# Side-chain swaps in a nanobody against the molybdopterin synthase sulfur carrier subunit

The target is the sulfur carrier subunit of bacterial molybdopterin synthase, a small protein that supplies sulfur for molybdenum cofactor synthesis. The site spans strand residues and neighboring loops, including the stretch before its C-terminus.

Target sequence: MSVHVKYFASLRETIGRSSDEISITGPATVEQIWQQTTSGMQRPERVLVAINQEYADFAQVVNDGDEVAFFPPVTGG

Starting nanobody: QVQLVESGGGLVQAGGSLRLSCAASGLTDIIARRGWFRQAPGKEREFVAAINIFGTTDYADSVKGRFTISRDNSKNTQYLQMNSLKPEDTAVYYCAADPGFHGREESEYDYWGQGTQVTVSS

Predicted starting complex, target first:
Amino acid sequence: MSVHVKYFASLRETIGRSSDEISITGPATVEQIWQQTTSGMQRPERVLVAINQEYADFAQVVNDGDEVAFFPPVTGG
Amino acid sequence: QVQLVESGGGLVQAGGSLRLSCAASGLTDIIARRGWFRQAPGKEREFVAAINIFGTTDYADSVKGRFTISRDNSKNTQYLQMNSLKPEDTAVYYCAADPGFHGREESEYDYWGQGTQVTVSS
Repeated sequence: MSVHVKYFASLRETIGRSSDEISITGPATVEQIWQQTTSGMQRPERVLVAINQEYADFAQVVNDGDEVAFFPPVTGG
Repeated sequence: QVQLVESGGGLVQAGGSLRLSCAASGLTDIIARRGWFRQAPGKEREFVAAINIFGTTDYADSVKGRFTISRDNSKNTQYLQMNSLKPEDTAVYYCAADPGFHGREESEYDYWGQGTQVTVSS
């Protein structure tokens, strides 16, 4: 399974890169993707996730060829 | 607090071009969808164009091929390049932003500018 991972805004600085391309054997949840790409970094409580440009949650299953994006909440103020 | 301020409107002859700008403060442009809407006299406000954090663009059929939406992340500014302008493009143009990724409904947009007038004469 091949997954393209993207990090946006302040997460790029926290993670130290803007993207990852990963290979996983078998099905994986967003949580498992986070654990693999961040080497088990503790997830900030306010991280949002999208799969293929649709908001998702960390329990959702990721499929082959999916794009998973992590970012902080959008709104200021 | 989020503020959106449009500029670049004006009077132009049919066939001409204008470039609208929308400066944003208090908003991270990477996370938010950026949009343009317009309202002609006596009409409801209508969708013109949008660009999301992934770079995916959407255009109303009436402007496709003539208008181009873009953004400059370093300046928190979005642009609307309007070419081959027609009298029917005359309207107040509003920039807008929201946390979503797709859709054309004005009710989905949380933040709005005050509008800039574009007048296209024949």

Both chains are numbered sequentially, without antibody-specific numbering. All structures are modeled, and all binding outcomes are predicted rather than measured. Each variant is made from, and compared with, the best design so far, called the working design. Swaps always concern binder residues.

## I30Y + G100N

I30 in CDR1 grazes target A9, and G100 in CDR3 grazes target Y55. The predicted verdict on I30Y + G100N is detrimental, and the starting design stays. Y30 reaches target A9, P72 and V74, while N100 makes no stable contact. The added contacts bring no net benefit, though either swap could be responsible.

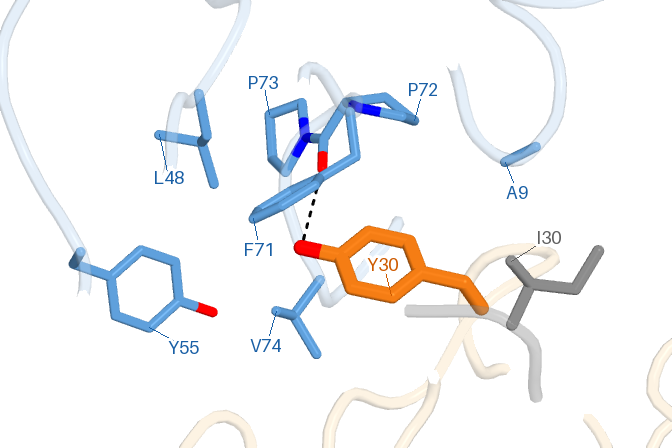
I30Y near target A9, P72 and V74, with the old side chain gray, the new one orange and target residues blue. In every panel, a dashed line is a polar contact in that particular model; some don't hold up in repeat predictions, and the text doesn't count them.

## P99F + F101V

In CDR3, the P99 backbone hydrogen-bonds to target Y55, and F101 nestles among target A50, Q53, E54, Y55 and F71. The binder bearing P99F + F101V is predicted to engage the target far less tightly than the working design. No reliable pose emerges. Valine probably cannot fill the ring's space, although losing proline may also matter.

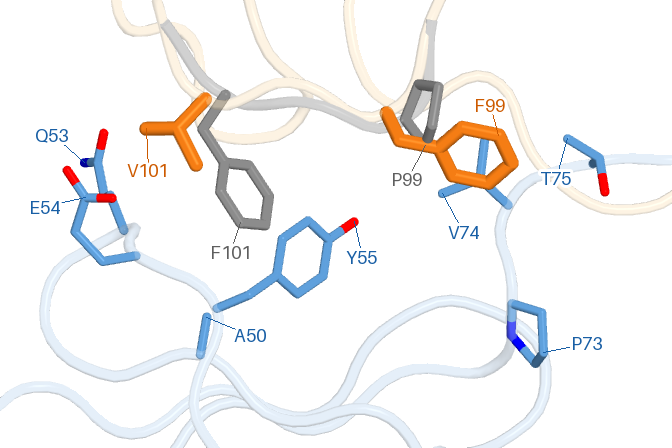
P99F + F101V laid onto the earlier pose, near target A50, Q53, Y55 and V74.

## I31W + F101I

The binder is changed by I31W + F101I, replacing a CDR1 contact with target V74 and the same CDR3 ring. Severe impairment is predicted, and the model cannot place the binder with confidence. Isoleucine may be a poor substitute for a flat ring, or tryptophan may crowd CDR1.

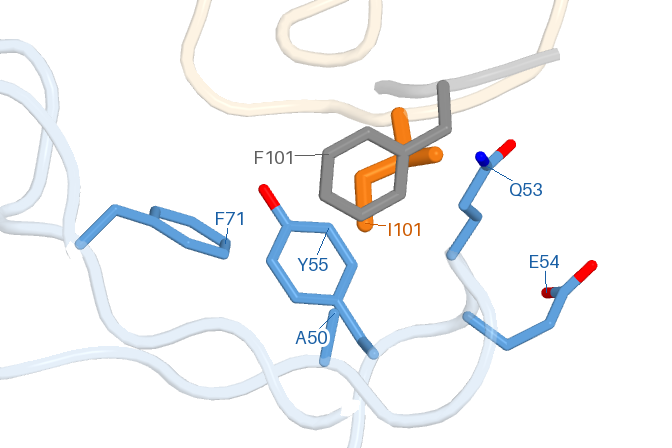
F101I beside target A50, Q53, E54, Y55 and F71.

## T56Y + G100A

T56 in CDR2 hydrogen-bonds to target Q53, while G100 lies at the edge of target Y55. For T56Y + G100A, the computed verdict is strongly detrimental, with no dependable pose. Tyrosine probably cannot reproduce threonine's short-range hydrogen bond, and alanine may restrict a turn that needs glycine.

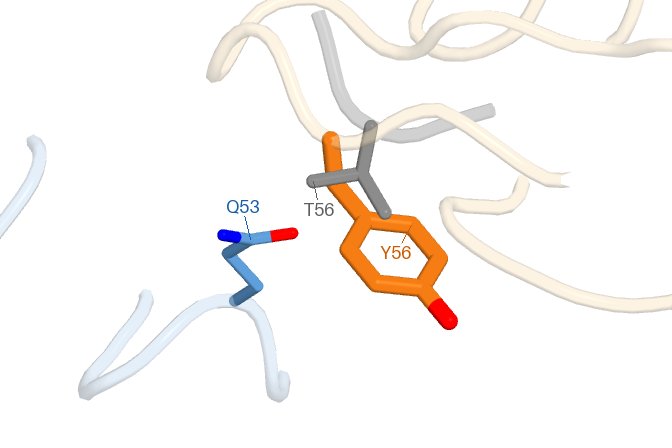
T56Y beside target Q53.

## L27M

L27 in CDR1 brushes target V74. With L27M, the binder is predicted to engage less tightly than the working design. Methionine only skims target V74 and T75, and these marginal contacts do not explain the decline.

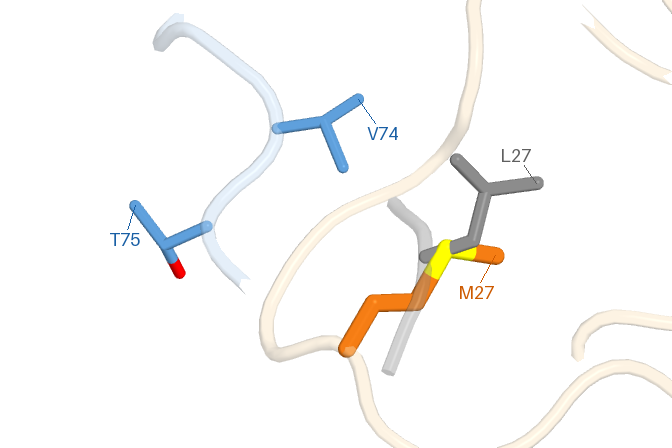
L27M near target V74 and T75, with the old binder laid onto the new pose.

## F54N

F54N replaces a CDR2 ring that rests against target F8, Q53 and A69. What follows is a large predicted impairment, without a credible pose. Small, polar asparagine likely cannot cover this mostly nonpolar strand surface.

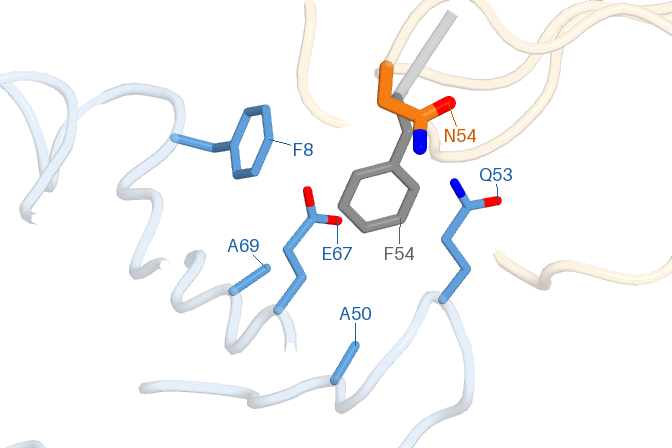
F54N laid onto the earlier pose, near target F8, Q53 and A69.

## G26Y + I53M

G26 in CDR1 grazes target G76, and I53 in CDR2 leans on target F71. The predicted verdict on G26Y + I53M is beneficial, making this the working design. Y26 merely brushes target T75, whereas M53 contacts both F8 and F71. A flexible chain bridging two aromatic rings is a plausible explanation, but the swaps are not tested separately.

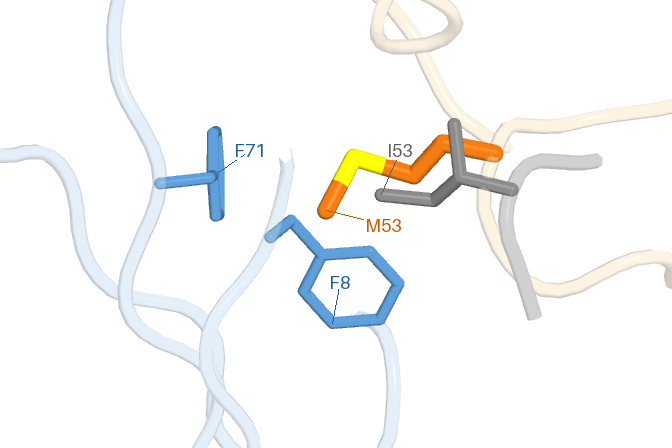
I53M beside target F8 and F71.

## F54Y

F54Y adds a hydroxyl to the ring covering target F8, Q53 and A69. This binder is expected to engage far less tightly than the working design. Tyrosine keeps those contacts and also reaches target E67. Its hydroxyl may be crowded or lose water without adequate compensation; together with F54N, this suggests a need for a wholly nonpolar ring.

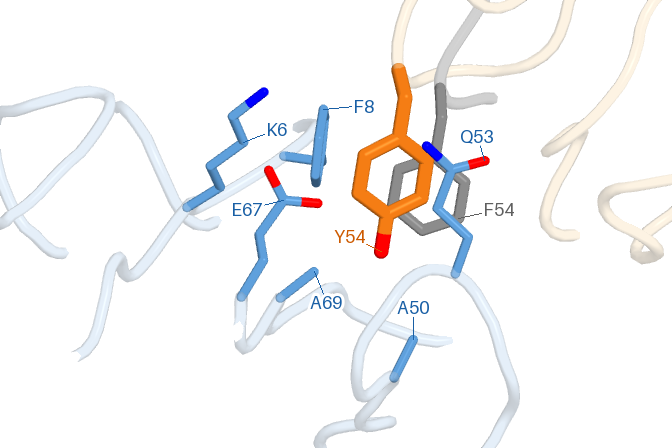
F54Y beside target F8, Q53, E67 and A69.

## D29Y + D98N

D29Y + D98N removes two negative charges, one in CDR1 skimming target P72 and P73, the other in CDR3 skimming target V74. Impaired binding is predicted. Neither replacement holds a lasting contact. The aspartates may help shape their loops, since their light contacts explain little.

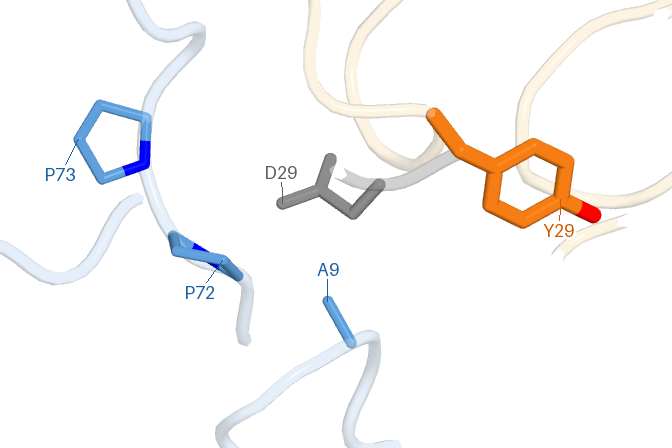
D29Y near target A9, P72 and P73.

## I31V

In the working design, I31 contacts target A9, F71, P72 and V74. The computed verdict on I31V is beneficial, and the swap is carried forward. Valine gives up A9 but retains the others. Removing one carbon may let CDR1 settle more closely against the target's C-terminal stretch.

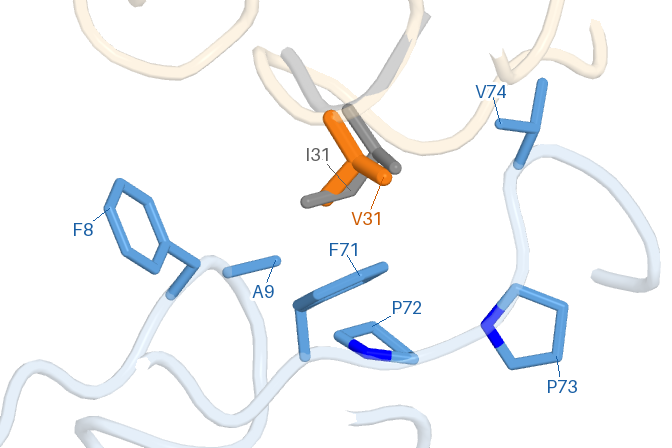
I31V among target A9, F71, P72 and V74.

## V31I + N52R

V31 sits against target F71, P72 and V74, and N52 in CDR2 hydrogen-bonds to target Q53. The binder bearing V31I + N52R is predicted to engage far less tightly than the working design, and its pose is unresolved. Since earlier designs dock with I31, the likelier cause is arginine, which may be too long for asparagine's place.

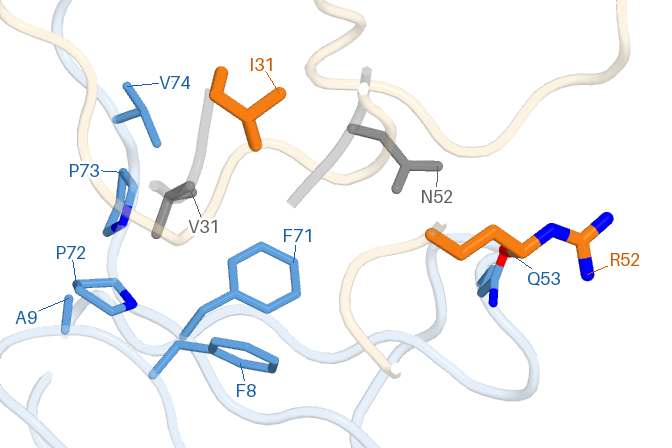
V31I + N52R near target Q53, F71, P72 and V74.

## T28I

T28I alters a CDR1 residue that rests on target V74 and hydrogen-bonds to the backbone of P73 and V74, partly through its own backbone. The predicted consequence is impairment. I28 has no persistent contact, and binder V31 loses target P72. Isoleucine retains the branching but lacks the hydroxyl, which probably secures this loop.

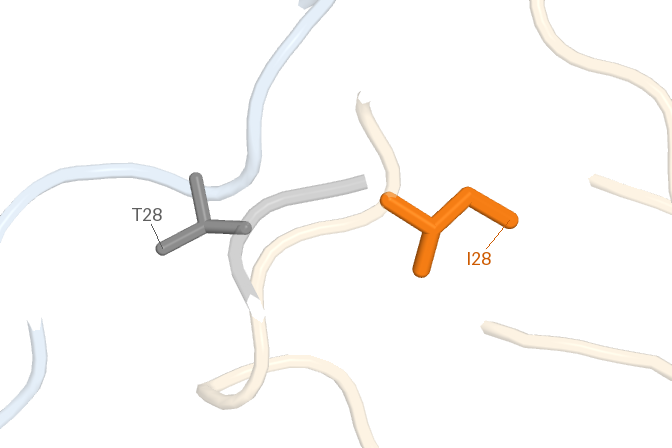
T28I, with the old binder laid onto the new pose and no target residue close enough to draw.

## T28F + P99R

T28 bonds to the target backbone as before, while P99 hydrogen-bonds to target Y55 and now also contacts V74. For T28F + P99R, the predicted verdict is detrimental. R99 preserves both interactions, but F28 holds none; binder V31 also loses target P72, and binder Y111 loses T75. The resemblance to T28I points toward the missing hydroxyl.

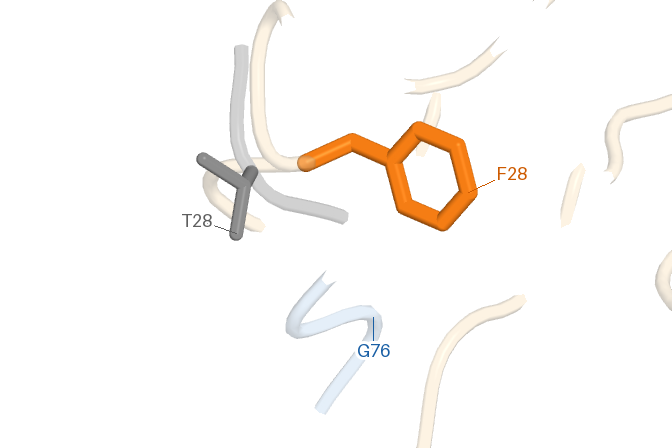
T28F near target G76, with the old binder laid onto the new pose.

## L27M + I30A

L27 lightly touches target V74 and T75, and I30 grazes target A9. With L27M + I30A, the binder is predicted to engage more tightly, and it becomes the working design. M27 now settles against V74 and A30 still grazes A9, although binder V31 loses target P72. L27M alone was unfavorable earlier, so its effect may depend on the smaller residue 30 or on the intervening swaps.

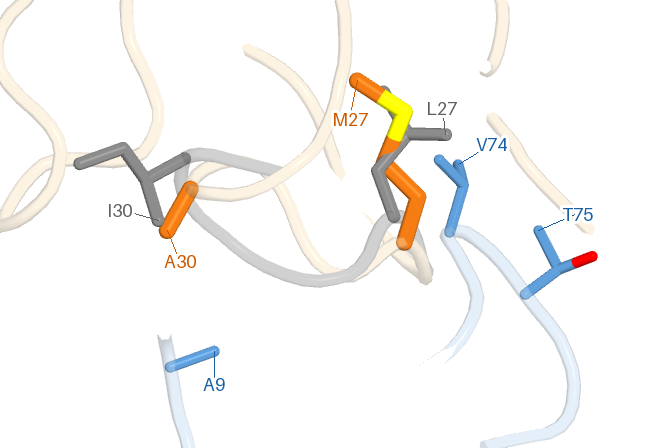
L27M + I30A near target A9, V74 and T75.

## M53V

M53V shortens the side chain spanning target F8 and F71. A large impairment is predicted. Valine still touches both rings, and binder F54 gains target F71. However, binder H102 trades its hydrogen bond to target E54 for contact with Q53, binder A32 loses V74, and binder Y111 loses T75. The short, branched residue may shift the whole binder as it approaches the rings.

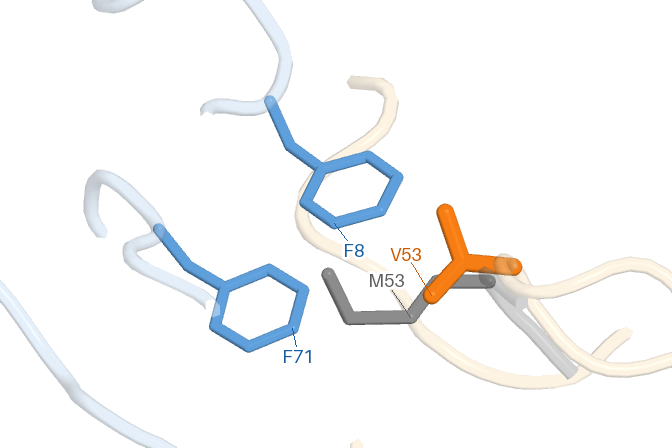
M53V beside target F8 and F71.

## A32S + T56F

A32 in CDR1 lies against target V74, and T56 hydrogen-bonds to target Q53. The computed verdict on A32S + T56F is strongly detrimental, with no trustworthy pose. Phenylalanine's side chain cannot make that bond, and serine adds polarity at a nonpolar contact; either could contribute.

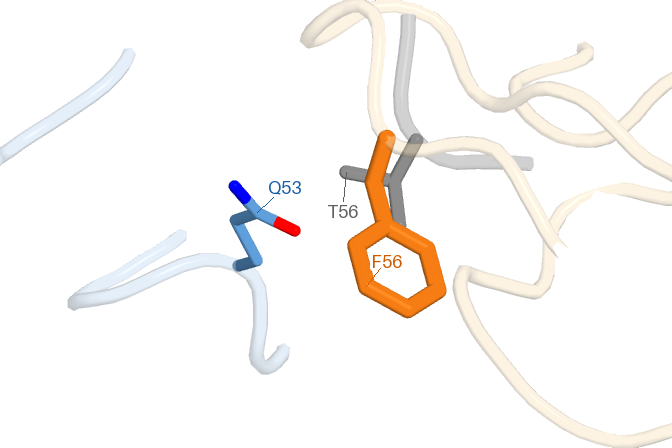
T56F beside target Q53.

## P99D

P99D puts a charge at the position contacting target Y55 and V74. This binder is predicted to engage about as tightly as the working design, which is retained. Aspartate keeps both interactions, as arginine did, probably because the hydrogen bond uses the binder's backbone.

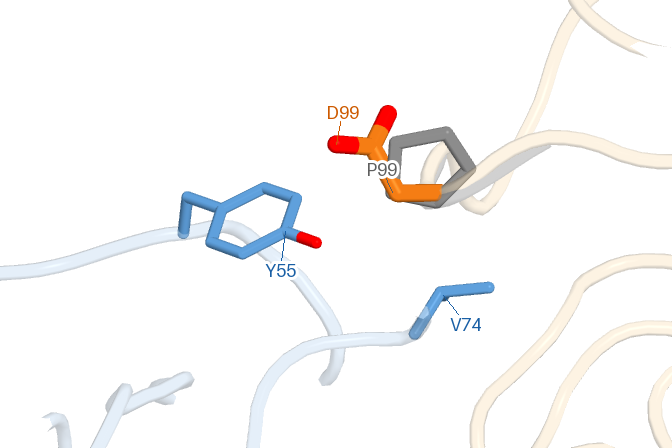
P99D beside target Y55 and V74.

## V31F + A32Q

V31F + A32Q enlarges two CDR1 residues that contact target V74, with V31 also meeting F71. Severe impairment is predicted. F31 keeps only V74, and Q32 contacts F71 instead. Binder D29 gains target A9 and a salt bridge to R12, but binder M27 and T28 lose their packing against V74, and T28 its backbone-to-backbone bond. The extra bulk probably displaces the loop.

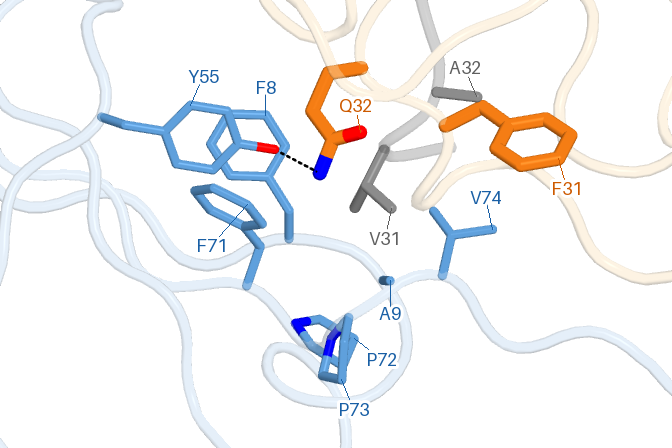
V31F + A32Q among target F71, P72 and V74.

## What the target asks of a binder

The best design carries G26Y + L27M + I30A + I31V + I53M. It has a confidently modeled interface and is predicted to bind far better than the starting nanobody.

Final sequence: QVQLVESGGGLVQAGGSLRLSCAASYMTDAVARRGWFRQAPGKEREFVAAINMFGTTDYADSVKGRFTISRDNSKNTQYLQMNSLKPEDTAVYYCAADPGFHGREESEYDYWGQGTQVTVSS

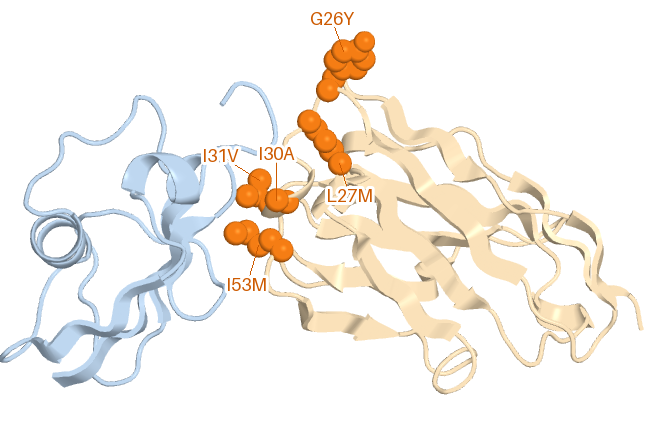
The final complex, with the target pale blue, the binder pale orange and side chains differing from the start as orange spheres.

The predictions favor hydrophobic coverage of the target's strands: phenylalanine at binder position 54 over F8 and A69, and methionine at 53 across F8 and F71. They also favor keeping F101 between target A50, Y55 and F71, although it was only replaced in paired swaps. Binder T56 and H102 supply hydrogen bonds around target Q53 and E54, where the compact N52 also seems worth retaining.

Along target P73 and V74, the models favor threonine at binder position 28 for backbone bonding, small nonpolar residues at 31 and 32, and M27 in combination with A30. Position 99 appears tolerant, accepting aspartate without predicted cost.

The changes to avoid are polar groups at 54, shortening 53 to valine and removing the hydroxyl at 28. Paired swaps also argue against bulk at 31, 32, 52 and 56. New contacts, even a salt bridge, do not secure a predicted gain when the established ones are disturbed.